# Reading a nanobody interface, swap by swap

The starting design is a nanobody that rests its three CDR loops and part of its framework against a bacterial DUF4440 domain-containing protein. All structures here are computed, and each outcome is a change in binding that has been predicted rather than measured.

Target: MIAHSPEHAVELLDRAFNERDIDTVMSFYEDTAVVVTEPGKAVCGRAQLLEFFERAMKSGASATQLKSRVFEADGIALFLSRWTLEYKESNGEVATRQLVATTVFRKQPGGGWKVLIDNSLGPLVLDA

Starting nanobody: EVQLVESGGGLVQAGGSLRLSCVASGITHDLFFMAWYRQPPGNERDWVATILADDTDYADSVKGRFTVSRDNAKNTLYLQMNSLEPEDTATYYCWDFFDLIWGQGTLVTVSS

Structure prediction before any mutation:
């Protein structure tokens, strides 16, 4: 599956994540991509990314984009978004948390866009 | 309104054990996504362990020695620390992802 823009990539990523399609999620990340997972913690490399996304999918969480803005230069795109994490609590109610993400995409040889740096916590990483 | 209070720190000799507790007061949701961090003297906070739903993850430096767990009925997160080393000396903080808050910390000193 090929993403024609950074916005399209995020749409496809969120859909694949929410559908628990790990192979499609992994296909949108460069081999050297960095994913920020918690304040002061990041993972890099295919094995660590796979392990992280498997844990995140197993948790039952889902992601929805609310609003985004993209700045692009020389095949690099800075994607900023406001997004919502949802999960179902033990009492059956849905808990939600709104976050700001900052994500860097790189245009691939032959077209398409992949993630180089995924910081779904945005400025919260400064709190560590 | 929501507060995290760590306890159980203290002075312990190398090879010893401690159990830290983090009690969440005023909380209105499950302890779904919680973590332990530590700040060695003069350093930044380092990630130690995470519990996410029913899964756990650990920093390499503590894997096999530390265990994170929680009791939702008591709104409490635990860190069992075994085989303590002087390098484990730090102030330990709990972190709640959902409320985006940190505790005040509890000091652990491991003497050689």
């Amino acid at each position: 599956m090929i993403a024609h823009s950074p916005e399209h990539a995020v749409e496809l990523l969120d859909r694949a994540f929410n559908e628990r399609d790990i192979d499609t999620v992994m296909s949108f990340y460069e081999d050297t991509a960095v994913v920020v997972t918690e304040p002061g913690k990041a993972v890099c490399g295919r094995a660590q990314l796979l392990e992280f996304f498997e844990r995140a999918m197993k948790s039952g969480a889902s992601a929805t984009q609310l609003k985004s803005r993209v700045f692009e230069a020389d095949g690099i795109a800075l994607f900023l978004s406001r997004w919502t994490l949802e999960y179902k609590e033990s009492n059956g109610e849905v808990a939600t948390r709104q976050l700001v993400a900052t994500t860097v995409f790189r245009k691939q040889p032959g077209g398409g866009w992949k993630v180089l740096i995924d910081n779904s916590l945005g400025p919260l990483v400064l709190d560590a | 309104e929501v507060q995290l209070v760590e306890s159980g720190g203290g002075l312990v000799q190398a090879g010893g054990s401690l159990r830290l507790s983090c009690v969440a007061s005023g909380i209105t949701h499950d302890l779904f996504f919680m973590a332990w961090y530590r700040q060695p003297p003069g350093n930044e906070r380092d990630w130690v362990a995470t519990i996410l739903a029913d899964d756990t993850d650990y920093a390499d430096s503590v894997k096999g020695r530390f265990t994170v767990s929680r009791d939702n009925a008591k709104n409490t997160l635990y860190l069992q620390m075994n085989s303590l080393e002087p390098e484990d000396t730090a102030t330990y903080y709990c972190w709640d992802f959902f409320d985006l808050i940190w505790g005040q910390g509890t000091l652990v000193t491991v003497s050689s």

Numbering runs sequentially along each chain, without an antibody scheme. CDR1 lies by the target's Ser59, Tyr87 and Glu89. CDR2 meets the helix bearing target Arg55, while CDR3 spreads over target strand residues Leu85, Tyr87, Arg97 and Leu99. The binder's Phe33, Tyr37, Thr50 and Trp95 gather around target Glu38 and Pro39.

Each mutant is made from, and compared with, the best design so far, called the current lead. All swaps are in the binder.

## F98V and D99V

What is the predicted impact of F98V and D99V on binding strength?

Result: It decreases. In CDR3, Phe98 lies against target Tyr87, Ala95, Thr96 and Arg97. Valine keeps the backbone hydrogen bond to Arg97 but packs only against Tyr87. Binder position 99 just grazes Arg97 either way, so the smaller side chain at 98 is the likelier cause.

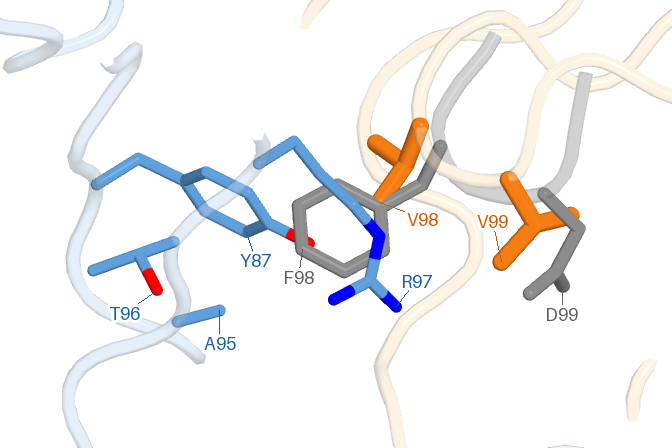
F98V and D99V beside target Tyr87 and Arg97, with old side chains gray, new ones orange and target residues blue. These views use one predicted model apiece and draw its polar contacts as dashes; a bond that most other predictions lack is treated as absent in the text.

## F32Y and W95N

Are F32Y and W95N predicted to be good or bad for binding?

Result: Very bad. In the lead, CDR1's Phe32 touches target Ser59 and Tyr87, and CDR3's Trp95 covers target Pro39. The mutant cannot be placed reliably, so its contacts are unknown. Small, polar asparagine plausibly fails to replace a broad ring against proline, though the tyrosine may contribute.

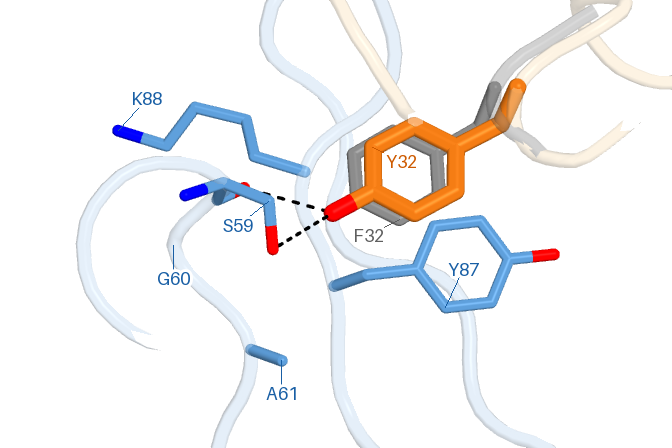
F32Y near target Ser59, Ala61 and Tyr87.

## H29Y and L52I

Is modelled binding worse or better with H29Y and L52I?

Result: Worse. CDR1's position 29 makes only glancing contact before and after. In CDR2, isoleucine loosens the hold that Leu52 has on target Ser59. Binder Ala53 also leaves Ser59, and binder Phe98 stops packing on target Arg97. Isoleucine branches nearer the backbone, which may fit this helix less well.

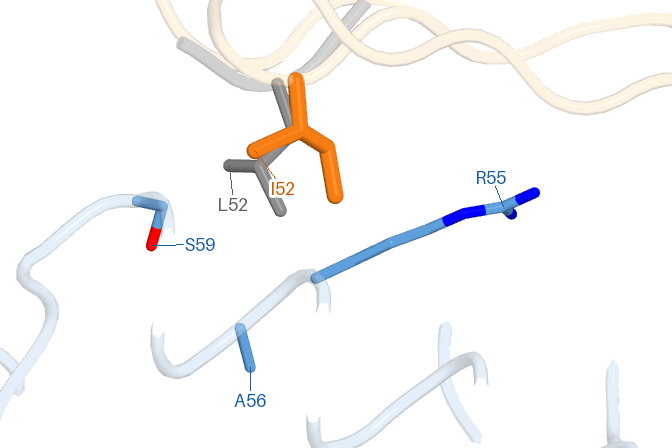
L52I facing target Arg55, Ala56 and Ser59.

## F32P and L100F

Do F32P and L100F give a better, worse or equivalent predicted binder?

Result: Equivalent. Pro32 keeps target Tyr87 but gives up Ser59, as do binder residues 52 and 53. In CDR3, Phe100 extends leucine's contact with target Leu124 to Pro39 and Leu121. The extra nonpolar packing may offset the losses.

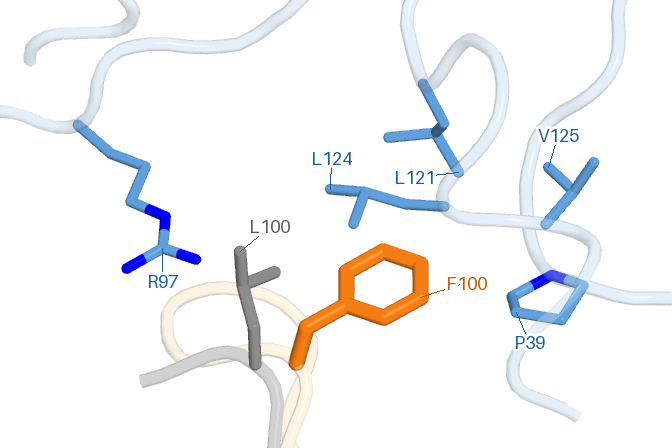
L100F among target Pro39, Leu121 and Leu124.

## F33Y and F98M

How do F33Y and F98M affect computed binding strength?

Result: It is essentially unaffected. CDR1's Tyr33 still packs against target Glu38 and adds hydrogen bonds to it and to the Thr37 backbone. Met98 loses target Ala95 and Thr96 but holds Tyr87 and Arg97, suggesting that a long nonpolar chain can do much of the ring's work.

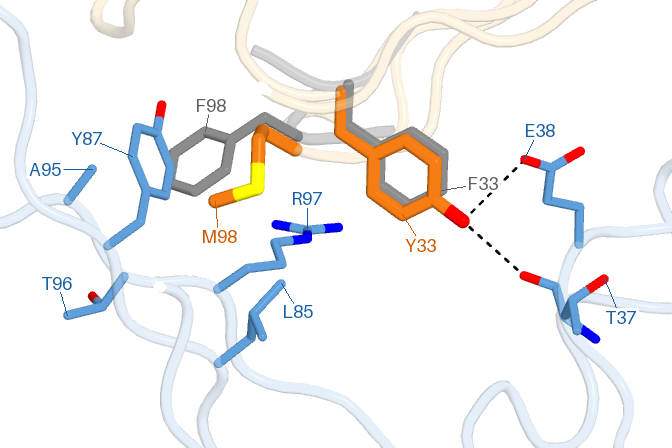
F33Y and F98M with target Thr37, Glu38, Tyr87 and Arg97.

## F33I and F97I

Should we expect F33I and F97I to help or harm binding?

Result: The pair is predicted to harm it. Ile33 loses target Glu38, though binder Trp47 picks it up. In CDR3, Phe97 spans target Leu85, Leu99 and Leu121, whereas isoleucine reaches only Leu121. Both replacements seem too short to cover what the rings cover.

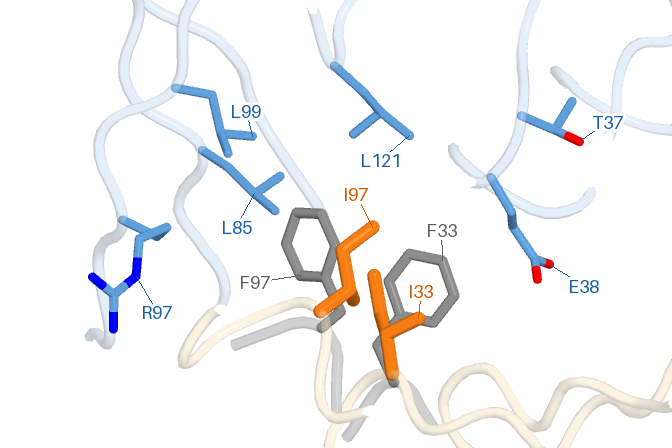
F33I and F97I with target Glu38, Leu85, Leu99 and Leu121.

## F32V and F97L

Is predicted binding worse or better with F32V and F97L?

Result: Neither. Val32 retains target Tyr87 but not Ser59, and Leu97 only brushes target Leu85 and Leu121. Elsewhere, binder Trp47 gains target Glu38 and binder Leu52 gains target Arg55, perhaps compensating. Thinner packing at 97 is evidently not always costly.

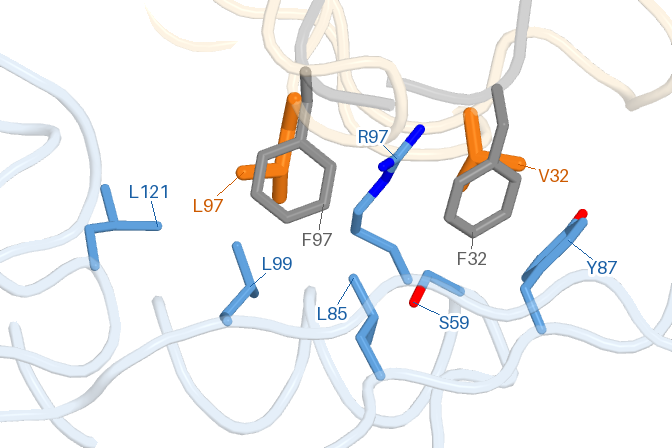
F32V and F97L with target Ser59, Tyr87, Leu85 and Leu121.

## F32W and A35R

How does the modelled binder rate with F32W and A35R: better, worse or equivalent?

Result: Much worse. Trp32 trades target Ser59 for Ala61 and Leu85. Arg35, replacing a CDR1 alanine that hardly meets the target, forms a salt bridge with Glu38. However, binder Phe33 loses Glu38, and binder Tyr37 loses its packing and hydrogen bond at target Pro39. The added bulk may push established contacts apart.

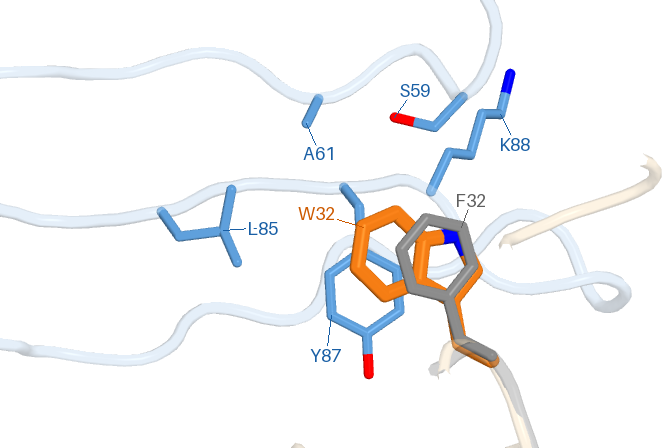
F32W beside target Ala61, Leu85 and Tyr87.

## F32G and F98R

What do F32G and F98R do to predicted binding strength?

Result: They lower it. Gly32 has no side chain to meet target Ser59 or Tyr87, and binder Asp30 loses hydrogen bonds to target Glu89 and Ser90. Arg98 hydrogen-bonds to Tyr87 but covers less of the strands, and its positive charge may sit poorly near target Arg97.

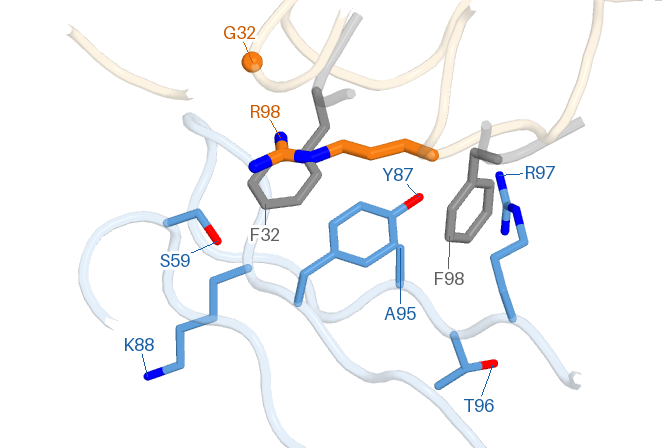
F32G and F98R near target Ser59, Tyr87 and Arg97.

## H29R and D57Q

In the model, are H29R and D57Q good or bad for binding?

Result: Neither good nor bad. Arg29 stays as peripheral as histidine. In CDR2, Gln57 replaces aspartate's salt bridges to target Lys41 and Arg55 with a hydrogen bond to Lys41, still packing on Arg55. Those bridges appear dispensable, perhaps because water competes for the charges.

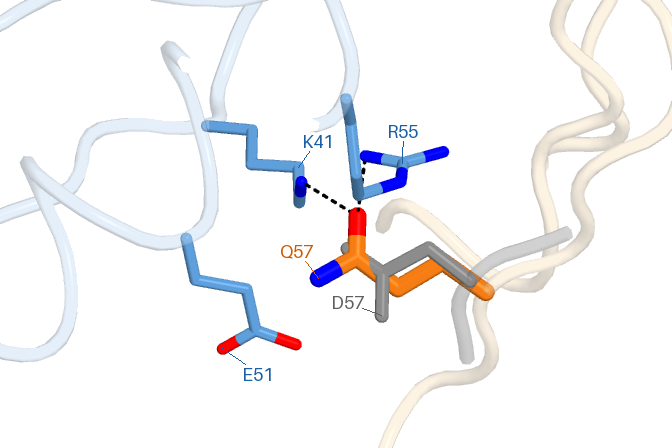
D57Q with target Lys41 and Arg55.

## L52E and A53Q

Is binding expected to be worse or better with L52E and A53Q?

Result: Neither; it is predicted to stay about the same. Glu52 only skims target Arg55 and Ser59, while Gln53 preserves alanine's contact with Ser59. This part of CDR2 seems to tolerate polar side chains. Since L52I also loosens the Ser59 contact, that loss alone cannot explain the earlier decline.

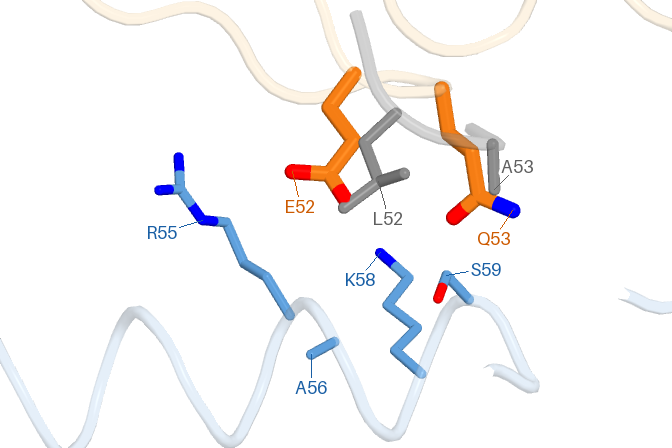
L52E and A53Q along target Arg55, Lys58 and Ser59.

## F32V and D99E

Better, worse or equivalent: what is the prediction for F32V with D99E?

Result: A better binder, which becomes the current lead. Glutamate, one carbon longer than aspartate, turns a marginal contact with target Arg97 into a salt bridge. Val32 keeps target Ser59, and binder His29 takes over Tyr87. Binder Thr28 hydrogen-bonds to target Glu89, while binder Asp30 withdraws from that like charge, and binder Leu52 gains target Phe52. Both the bridge and the resettled CDR1 may help.

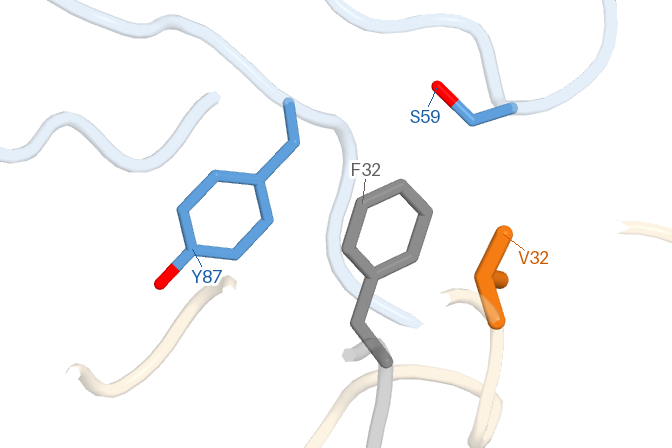
F32V beside target Ser59 and Tyr87.

## L52M and E99P

What impact are L52M and E99P predicted to have on binding strength?

Result: It falls sharply. Met52 adds target Glu51 to leucine's contacts with Phe52 and Arg55. Pro99 touches target Tyr87 but cannot make the salt bridge to Arg97. The pose shifts, and binder Phe98 loses its backbone hydrogen bond to Arg97. Proline's rigidity may distort CDR3 on top of removing the charge.

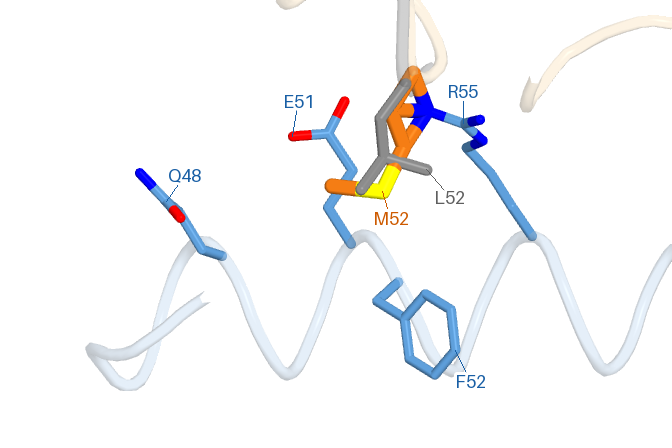
L52M near target Glu51, Phe52 and Arg55, with the old binder laid onto the new pose.

## T28Q and F98K

Are T28Q and F98K good or bad for computed binding?

Result: Bad. In CDR1, Thr28 hydrogen-bonds to target Glu89 and Ser90, while glutamine finds no lasting contact. Lys98 gains a salt bridge to Glu89 but gives up target Leu85, and binder His29 leaves target Tyr87. The new charge pair apparently cannot repay these losses.

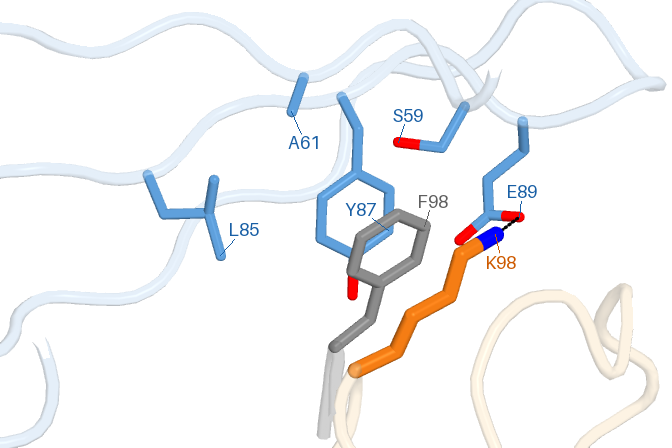
F98K among target Leu85, Tyr87 and Glu89.

## W95Y and L100Y

Do W95Y and L100Y make predicted binding worse or better?

Result: Far worse. In the lead, Trp95 lies against target Glu38 and Pro39, and Leu100 against target Leu99 and Leu124. No dependable pose emerges to show what changes. Since phenylalanine is tolerated at 100 in an earlier pair and W95N accompanies a similar collapse, suspicion falls on losing the tryptophan.

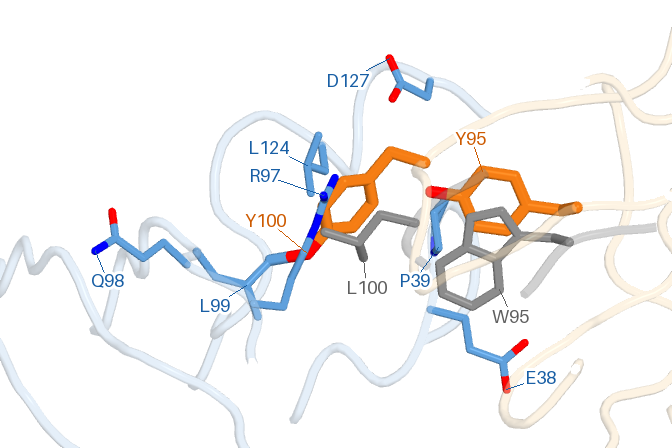
W95Y and L100Y with target Glu38, Pro39, Leu99 and Leu124.

## D30G and T50R

With D30G and T50R, is the computed binder better, worse or equivalent?

Result: Better, and both swaps join the current lead. CDR2's Arg50 turns threonine's hydrogen bond with target Glu38 into a salt bridge and also bonds to target Thr37. Binder Trp47 gains a hydrogen bond to Glu38, although binder Asp57 loses its bridge to target Lys41. Gly30 gives up only a faint touch on target Ser90, so arginine is the likelier contributor. Unlike Arg35, it reaches Glu38 without dislodging binder Phe33 or Tyr37.

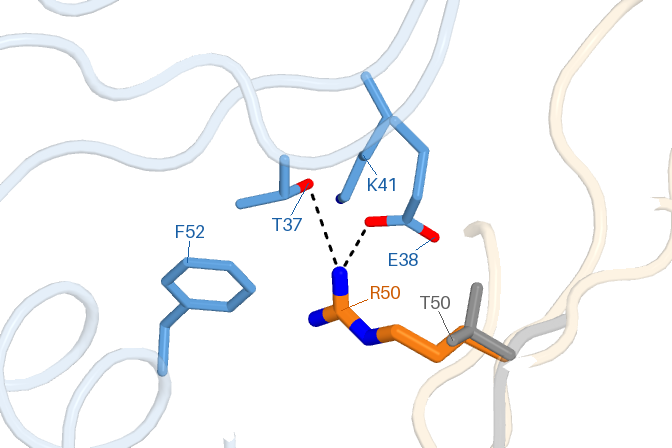
T50R with target Thr37, Glu38 and Lys41.

## A35I and D55Y

How does predicted binding strength respond to A35I and D55Y?

Result: It drops steeply, and the mutant's placement is too uncertain for reading contacts. In the lead, Ala35 scarcely touches target Glu38, while CDR2's Asp55 rests against target Arg55, near the like charge of Glu51. As with A35R, enlarging position 35 may crowd the binder, but the tyrosine could also be responsible.

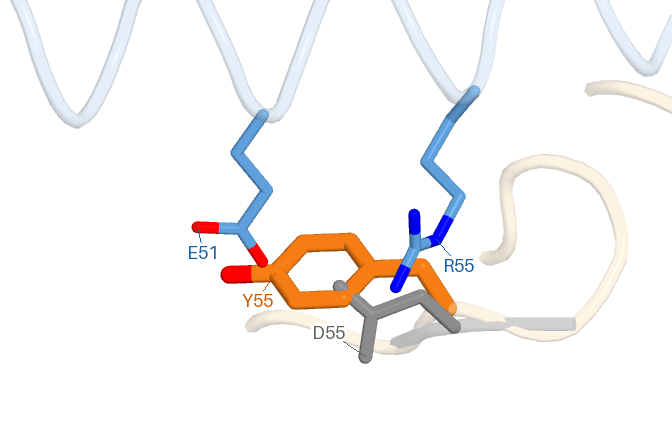
D55Y near target Glu51 and Arg55, with the mutant laid onto the earlier design's pose.

## F33Y and L52F

Are F33Y and L52F expected to be good or bad for binding?

Result: Bad, by the prediction. Tyr33 again hydrogen-bonds to target Thr37 and Glu38 but loses target Phe52. The new ring at binder position 52 meets the same helix residues as leucine. Binder Val32 loses target Ser59, and binder Asp54 its bridge to target Arg55. With binder Arg50 already engaging Thr37 and Glu38, the hydroxyl may add little.

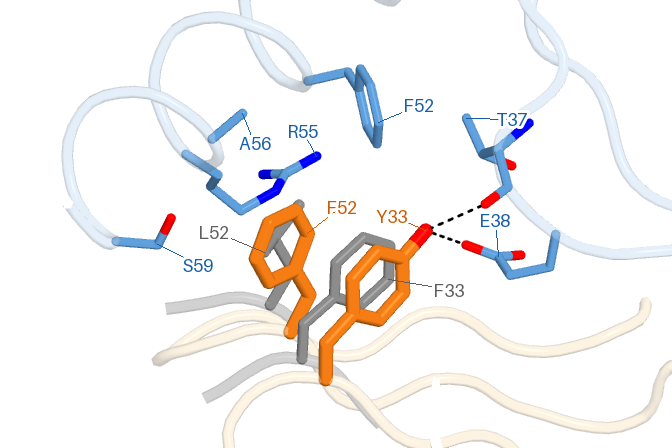
F33Y and L52F with target Thr37, Glu38, Phe52 and Arg55.

## What this target wants

The best design overall carries D30G, F32V, T50R and D99E. It has a confidently modelled interface and is predicted to bind far better than the start.

Final nanobody: EVQLVESGGGLVQAGGSLRLSCVASGITHGLVFMAWYRQPPGNERDWVARILADDTDYADSVKGRFTVSRDNAKNTLYLQMNSLEPEDTATYYCWDFFELIWGQGTLVTVSS

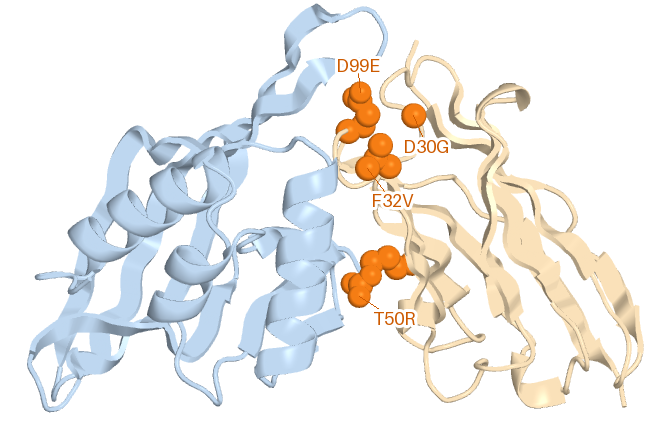
The final complex, with the target pale blue, the binder pale orange and side chains that differ from the start as orange spheres.

Because swaps come in pairs, lessons about single positions remain inferences. The predictions favor long, charged side chains that meet opposite charges: binder Arg50 for target Glu38, and binder Glu99 for target Arg97.

They also favor nonpolar packing in CDR3, with Trp95 on target Pro39, Phe97 on target Leu85 and Leu121, Phe98 on target Leu85 and Tyr87, and Leu100 on target Leu99 and Leu124. Leucine at 97 and methionine at 98 appear tolerable. In CDR1, they favor Thr28 bonding to target Glu89 and Ser90, a compact valine at 32, and Phe33 against target Glu38 and Phe52. The binder's Leu52 and Asp54 hold the target helix around Arg55, while framework Tyr37, Trp47 and Trp102 support the Glu38 and Pro39 patch.

The predictions argue against replacing Trp95, enlarging Ala35, putting proline at 99, or using valine or a positive charge at 98. A new salt bridge looks worthwhile when the surrounding packing survives it.